# Designing a minibinder against pyridoxamine 5'-phosphate oxidase

The target is pyridoxamine 5'-phosphate oxidase from Methanospirillum.

Target sequence: MTQITEFFKPGTTVNIATIDDGLPRVRPFQFQFESDGKLFFCTAKTKDVYNQLTKNPAIEFVATSPEYVTMRVSGKVTFTDDKNLKEKILSGNELIKTIYQTSDNPVFTLFYLDHGSVKISTMTGEPDKYLTF

Starting binder sequence: SLISEKEVQEYEAQFADVLDEFLRKARELAAEGDFDALYALMQSLVEYFKVKVGDAPKAWEFLRLFLIEVMKELDVDFP

Backbone model:
């Protein structure tokens, strides 16, 4: 987890791939924070991606640093509507607060990875590094 | 609704210059795939409104609706 959170900071954008009846879909998400070994994101229950993930929770996302270190993360997500976690997001992100306004907003939901596979690649000729969490 | 269509039009006119420049920049950043910069631009618009309107609920509802329409136009699923 430490290597993942050293690479991703709260507010970092990642493109998350999802499955839609066997077809790939991808769109950007803002990483919110890590808590208790979980990587948190948020979305609205009215969006297509919510329906895709409730039918098939498998995701993958990739990011590349300015130093051309690439981190690929994959796993299955879990949704939560935990009010304390929603409040944590709203208190730490003014844009998200503007959109959803309160933790009581019924379409405002969170998803997280608590288990996954990580592949780290560099442009140095060194072998790829593989982690799990 | 908290805000009427007439009030939306009034806020659009009041903030026209800053919203037009925001839209131009947002479309460029989305086309380039620079979503970190796009989200930072949206956050700066929120900060601009904090300074200009304070805690005026109708102005904040306008901004919320405007940002939702921007995200819909740009086909982004965040925050």

All structures and binding outcomes here are computational estimates, and none has been measured.

## p.Arg64Tyr

Problem: The template, meaning the best design so far, is initially the starting binder. What happens when p.Arg64Tyr puts an aromatic ring on its third helix?

Solution: The modelled interaction gets much weaker. Arg64 lies against Thr98, Ile99 and Gln101 of the target, at the end of a helix. The mutant cannot be placed reliably on the target, so its contacts are unknown. A rigid ring may be a poor substitute for arginine's flexible, charged chain.

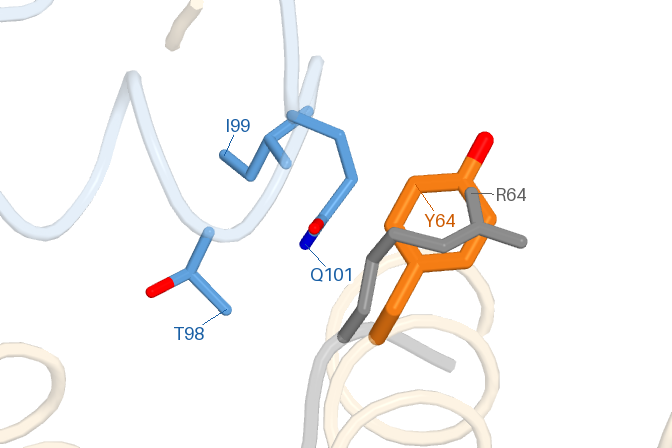
Close-up of p.Arg64Tyr with target Thr98, Ile99 and Gln101, showing the old side chain in gray, the new one in orange and target residues in blue. Only one of the repeated predictions is pictured each time, with dashes for its possible hydrogen bonds; the text follows the consensus of the predictions, so the two can differ.

## p.Arg64Val

Problem: How does a small, branched side chain fare at the same position in p.Arg64Val?

Solution: Computed binding goes down sharply, again without a dependable model of the complex. Valine is hydrophobic, which might suit target Ile99, but it probably lacks the reach to span Thr98 through Gln101 as arginine does.

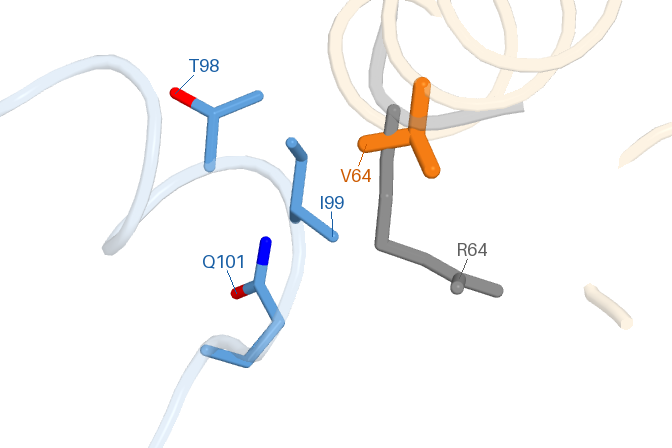
The p.Arg64Val mutation beside target Thr98, Ile99 and Gln101.

## p.Arg64Ile

Problem: Isoleucine is one carbon larger than valine. What does p.Arg64Ile do?

Solution: This mutant also scores far below the template, and its placement is too uncertain to interpret. Hydrophobic bulk alone apparently cannot reproduce arginine's fit against target Thr98, Ile99 and Gln101.

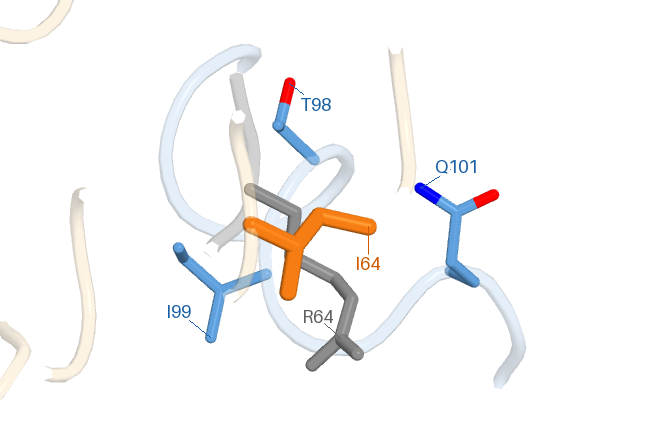
Target Thr98, Ile99 and Gln101 around p.Arg64Ile.

## p.Arg64Ala

Problem: What follows when p.Arg64Ala trims the side chain to a methyl group?

Solution: The mutation is predicted to be deleterious, though less severely than the previous substitutions. Ala64 only grazes target Thr98 and Ile99 and does not reach Gln101. Binder Glu61 also loses its hydrogen bond to Gln101, suggesting that arginine supports a neighbouring contact as well as its own. The template keeps Arg64.

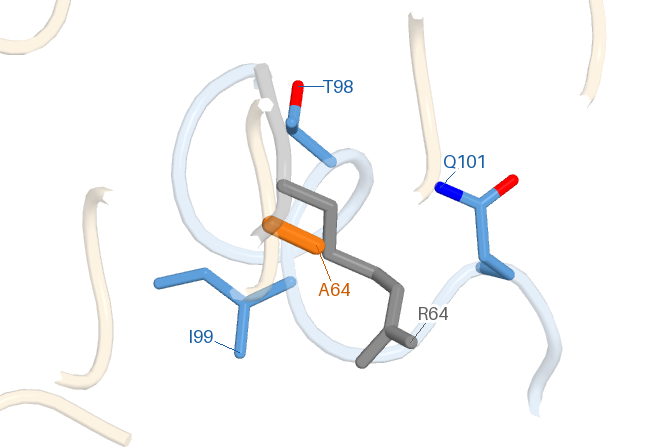
Position 64 in p.Arg64Ala, with target Thr98, Ile99 and Gln101.

## p.Asp77Glu

Problem: In the binder's C-terminal loop, p.Asp77Glu lengthens an acidic side chain. Does the extra reach matter?

Solution: Computed binding stays about level. Asp77 touches target Arg27 and Lys47 and forms a salt bridge with Arg27, whereas Glu77 retains only the packing against Arg27. That particular salt bridge seems dispensable here, at least while the negative charge remains. The template is unchanged.

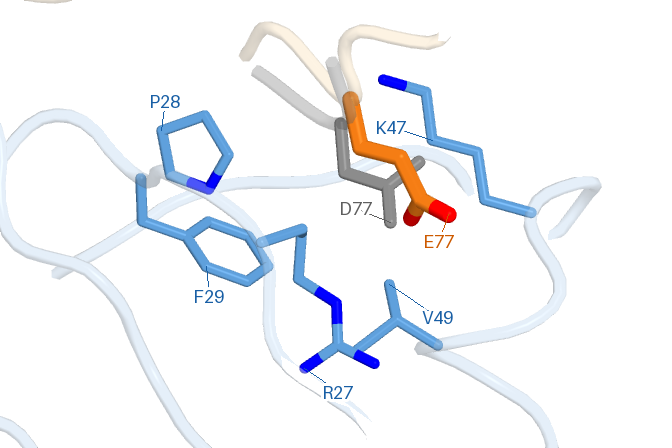
The p.Asp77Glu mutation near target Arg27, Pro28, Phe29, Lys47 and Val49.

## p.Met42Phe

Problem: What is the effect of p.Met42Phe, which exchanges a flexible chain for a ring on the binder's second helix?

Solution: It is predicted to be neutral. Methionine and phenylalanine both rest against target Leu95, and the ring finds no new partner. Either hydrophobic side chain appears adequate to cover this leucine, and Met42 stays.

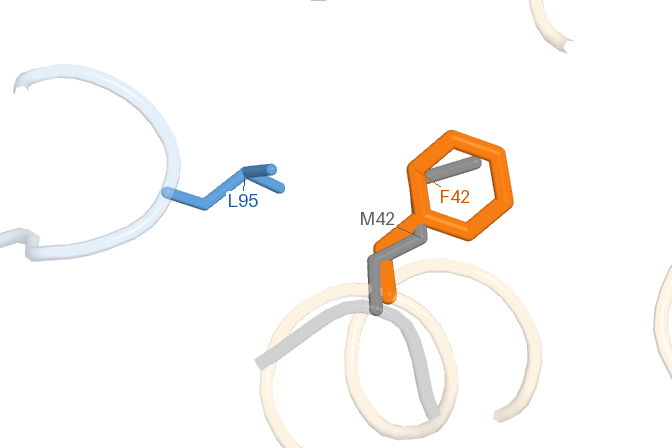
Target Leu95 next to p.Met42Phe.

## p.Phe78Trp

Problem: How does the complex respond when p.Phe78Trp enlarges an aromatic residue in the terminal loop?

Solution: The mutant scores about the same as the template. Phe78 contacts target Leu95, while Trp78 meets Lys47 and Ile99 instead. Trading one patch for another plausibly leaves little net gain, and the mutation is not carried forward.

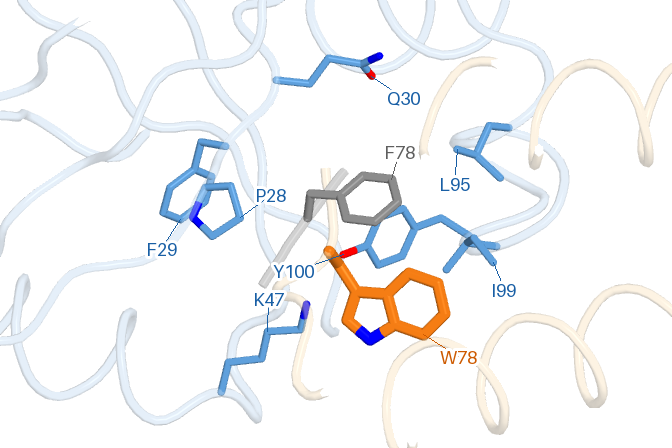
The p.Phe78Trp mutation with nearby target residues, including Lys47, Leu95 and Ile99.

## p.Pro79Gln

Problem: What happens when p.Pro79Gln makes the binder's last residue polar and flexible?

Solution: The modelled interaction hardly changes. Pro79 sits against target Ile96 and Ile99, and Gln79 leaves these for Tyr100. The new contact may offset the lost hydrophobic ones. The template retains proline.

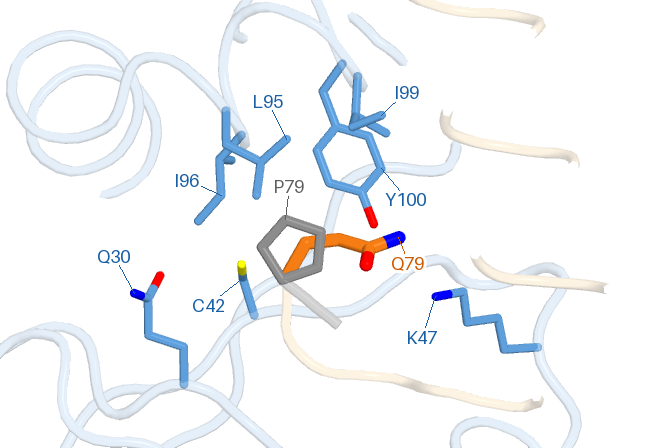
Close-up of p.Pro79Gln among target residues including Ile96, Ile99 and Tyr100.

## p.Met71Gly

Problem: On the binder's third helix, p.Met71Gly removes a side chain altogether. What is the result?

Solution: The predicted effect is neutral. Met71 touches target Ile99, whereas Gly71 has no lasting contact with the target. Meanwhile, binder Tyr39 gains a contact with target Leu95. Either this compensates or the methionine contributes little. The mutation is not adopted.

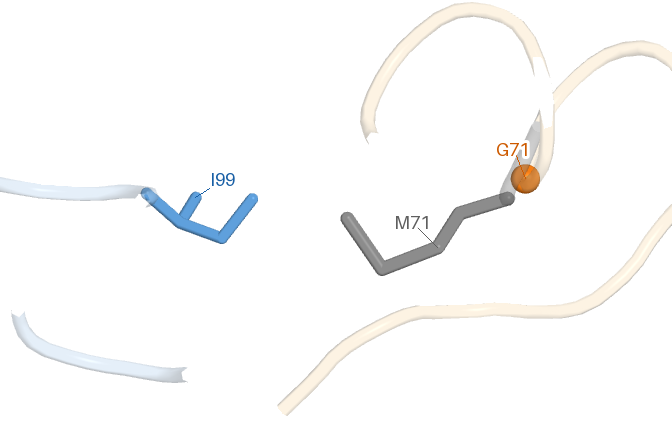
The p.Met71Gly mutation opposite target Ile99.

## p.Pro79Phe

Problem: What does an aromatic final residue do in p.Pro79Phe?

Solution: Computed binding goes up substantially. Phe79 keeps proline's contacts with target Ile96 and Ile99, adds Leu95, and hydrogen-bonds through its backbone to Lys47 and Tyr100. The ring probably fills this hydrophobic patch more completely and anchors the loop. In this model, binder Asp77 and Phe78 also form backbone hydrogen bonds with the target strand carrying Pro28 and Gln30.

Farther away, binder Asp36 gains a contact with target Thr12, and binder Tyr39 leaves Thr13 and hydrogen-bonds to Gln30 and Asn93. This mutant becomes the template.

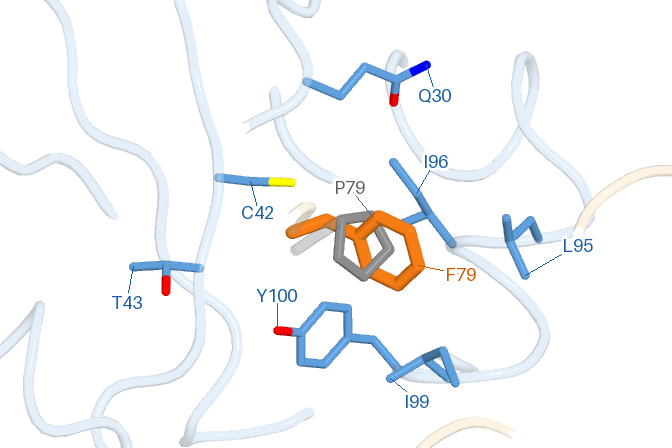
The p.Pro79Phe mutation with target residues including Leu95, Ile96, Ile99 and Tyr100.

## p.Phe78Leu

Problem: With Phe79 in place, how does p.Phe78Leu, an aliphatic replacement next door, compare?

Solution: It scores level with the new template. Phe78 now lies against target Thr13 and Pro28, with backbone hydrogen bonds to Pro28 and Gln30. Leu78 keeps everything but the Thr13 contact, suggesting that the main chain matters more than the ring. Binder Asp36, Tyr39 and Gln43 lose their links to target Thr12, Gln30 and Leu95, respectively, at no evident cost. Phe78 stays.

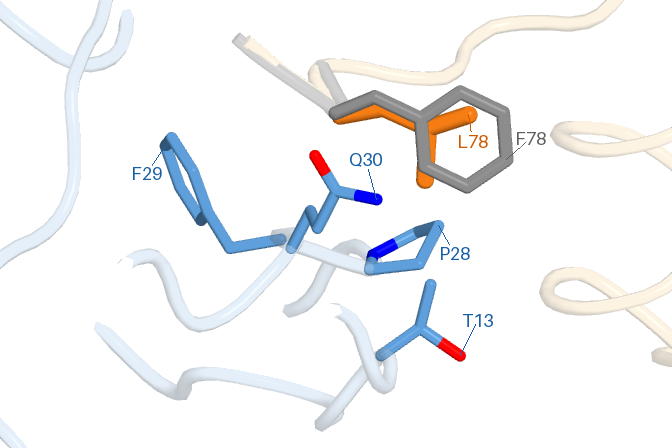
Target Thr13, Pro28, Phe29 and Gln30 around p.Phe78Leu.

## p.Phe79Asn

Problem: How does p.Phe79Asn, which ends the binder with a small amide, affect the complex?

Solution: It is predicted to destabilize the complex. Asn79 hydrogen-bonds to target Lys47 and Tyr100, and through its backbone to Thr43, but gives up the ring's contacts with Leu95, Ile96 and Ile99. The loop's other contacts shift too: binder Asp77 loses its salt bridge to target Arg27, and binder Phe78 its backbone bond to Pro28. Polar bonds apparently cannot replace the hydrophobic anchor, so Phe79 remains.

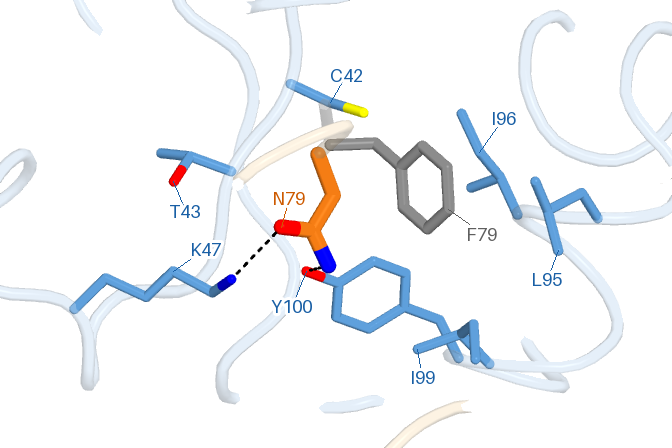
The p.Phe79Asn mutation near target Thr43, Lys47, Leu95, Ile96, Ile99 and Tyr100.

## p.Asp77Leu

Problem: What comes of replacing the loop's acid with a hydrophobic residue in p.Asp77Leu?

Solution: The modelled interaction gets weaker. In this template, Asp77 forms salt bridges with target Arg27 and Lys47, touches Phe29 and makes a backbone hydrogen bond with Pro28. Leu77 merely rests against Arg27, Lys47 and Val49, and a new contact between binder Phe79 and target Cys42 does not make up the difference. Since glutamate was tolerated in the earlier template, negative charge probably suits this basic patch. Asp77 is retained.

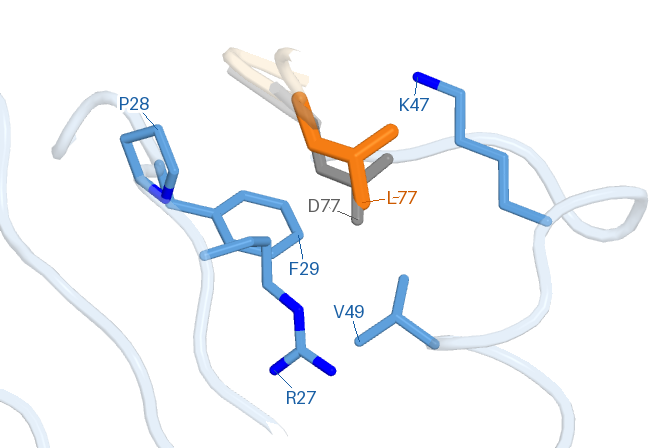
Close-up of p.Asp77Leu with target Arg27, Pro28, Phe29, Lys47 and Val49.

## p.Gln43Ile

Problem: On the binder's second helix, p.Gln43Ile swaps an amide for a branched hydrocarbon. Which way does computed binding move?

Solution: It goes down, and the template keeps Gln43. Both side chains contact target Leu95. Binder Asp36 loses its contact with target Thr12, but that also happens in the neutral p.Phe78Leu mutant, so the contacts do not explain the decline.

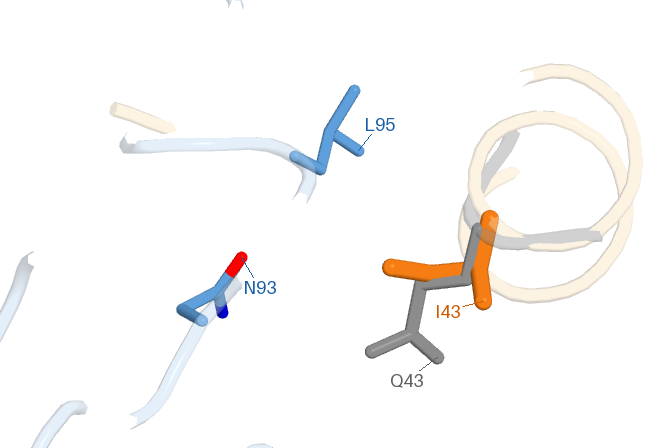
The p.Gln43Ile mutation beside target Asn93 and Leu95.

## p.Arg64Ser

Problem: How does p.Arg64Ser, with its small hydroxyl side chain, perform in the Phe79 template?

Solution: The mutation is predicted to be strongly deleterious. Ser64 touches target Ile99 and hydrogen-bonds to its backbone, but lacks arginine's contacts with Thr98 and Gln101. As with alanine, binder Glu61 loses its bond to Gln101. Binder Asp36 also loses its bond to the backbone of target Thr13. New packing by binder Val46, Leu67 and Asp77 does not compensate. Arginine stays, and its combination of length, flexibility and charge seems hard to replace.

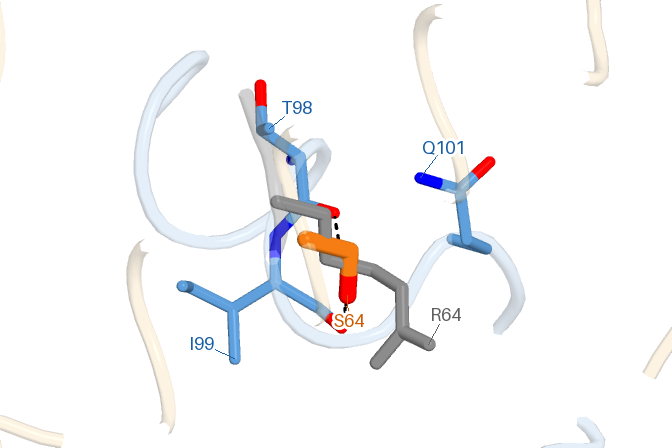
Target Thr98, Ile99 and Gln101 alongside p.Arg64Ser.

## p.Leu67Phe

Problem: What does added bulk on the binder's third helix do in p.Leu67Phe?

Solution: The mutant scores below the template and is set aside. Leu67 only brushes target Leu95, Thr98 and Ile99, while Phe67 presses against them. However, binder Val46 loses contact with target Glu94, and binder Asp36 with Thr12. The ring may disturb the seating of the neighbouring helix, so closer local packing need not benefit the whole interface.

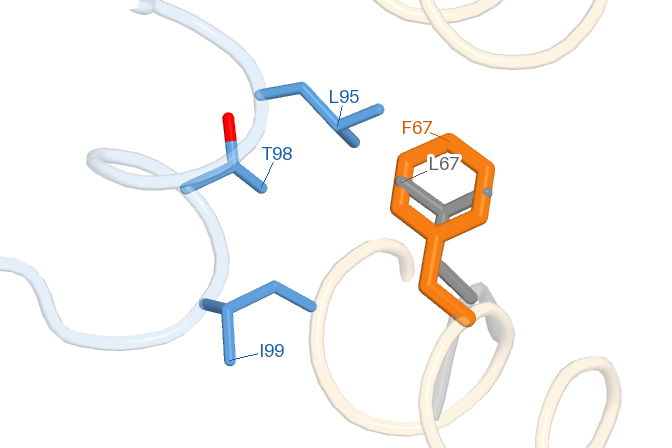
The p.Leu67Phe mutation facing target Leu95, Thr98 and Ile99.

## p.Tyr39Met

Problem: What happens when p.Tyr39Met replaces a phenol ring with a flexible thioether on the binder's second helix?

Solution: The mutation is predicted to stabilize the complex. Tyr39 hydrogen-bonds to target Gln30 and Asn93 and lies against Gln30 and Leu95. Met39 keeps only the packing with Gln30, so the contacts alone do not account for the gain. A slimmer side chain may fit more easily, and hydrogen bonds can be worth little once the cost of displacing water is paid. This mutant becomes the template.

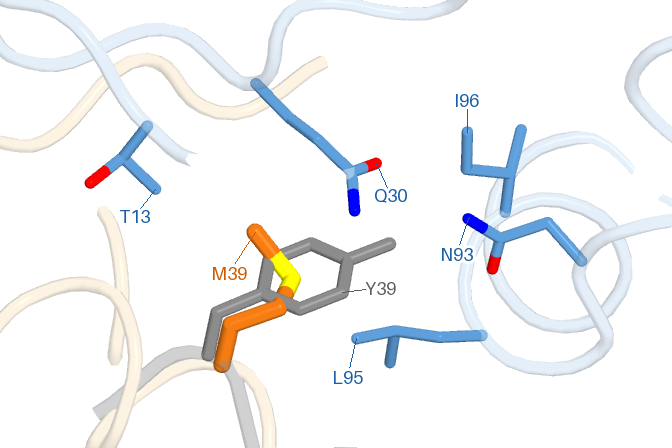
Close-up of p.Tyr39Met with target Thr13, Gln30, Asn93, Leu95 and Ile96.

## p.Met71Tyr

Problem: How does the template respond to a large aromatic residue on its third helix in p.Met71Tyr?

Solution: Computed binding drops steeply. Tyr71 loses methionine's contact with target Ile99 and finds no stable replacement, while binder Asp77 loses its backbone bond to target Pro28. Glycine also gave up the Ile99 contact, in an earlier template, yet was neutral. The likelier cause is therefore tyrosine's bulk disturbing the terminal loop. Met71 stays.

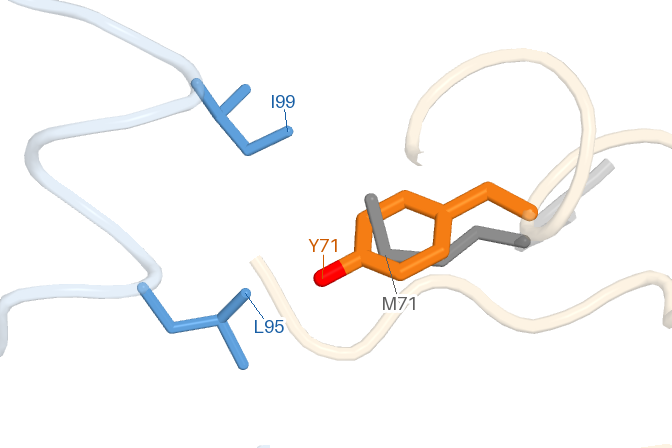
The p.Met71Tyr mutation near target Leu95 and Ile99.

## p.Glu32Gln

Problem: Does it matter when p.Glu32Gln removes a negative charge from the binder's first helix?

Solution: The modelled interaction is essentially unchanged. Neither Glu32 nor Gln32 makes a persistent contact with the target, which probably explains why the charge makes so little difference. The template keeps Glu32.

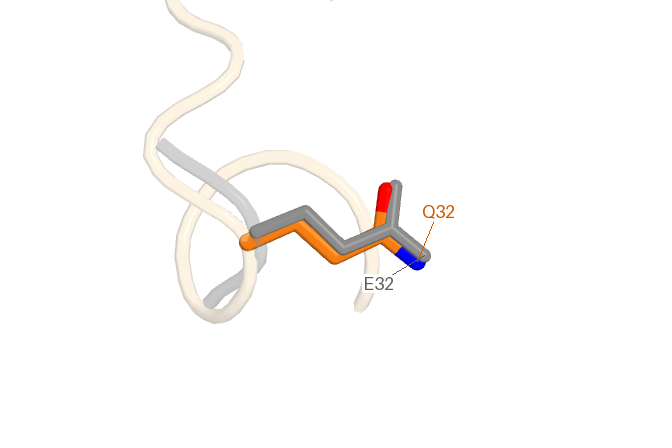
Close-up of p.Glu32Gln, with no target residue near enough to be drawn.

## The final design and what the target favors

The best design carries p.Tyr39Met and p.Pro79Phe. It scores far above the starting binder, and its interface is predicted with confidence.

Final binder sequence: SLISEKEVQEYEAQFADVLDEFLRKARELAAEGDFDALMALMQSLVEYFKVKVGDAPKAWEFLRLFLIEVMKELDVDFF

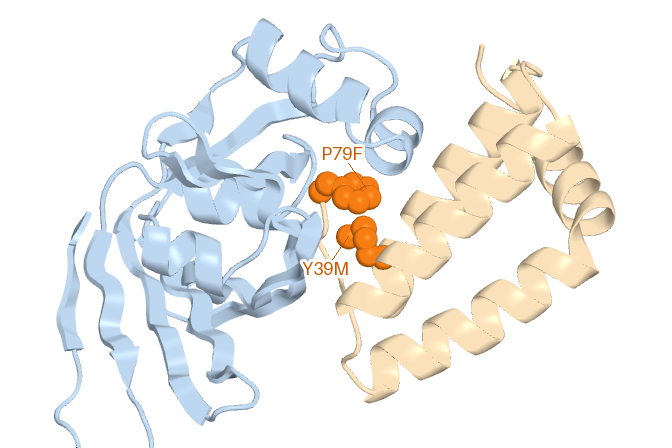
The whole final complex, with the target in pale blue, the binder in pale orange and the side chains that differ from the start as orange spheres.

The predictions favor a large hydrophobic residue at binder position 79, where phenylalanine covers target Leu95, Ile96 and Ile99. They also favor arginine at position 64, reaching across target Thr98, Ile99 and Gln101 beside the hydrogen bond from binder Glu61. An acid at position 77 suits target Arg27 and Lys47, and the backbone of binder residues 77 and 78 pairs with the adjacent target strand.

Methionine is preferred to tyrosine at binder position 39, against target Gln30. Positions 42 and 78 tolerate the hydrophobic alternatives tried. Binder Phe35 and Asp36 both meet target Thr13, but their importance is untested.

The predictions argue against replacing binder Arg64, exchanging Phe79 for a small polar residue, or putting leucine at 77 or isoleucine at 43. They also disfavor the aromatic rings tried at 67 and 71, where extra bulk appears to unsettle contacts elsewhere in the interface.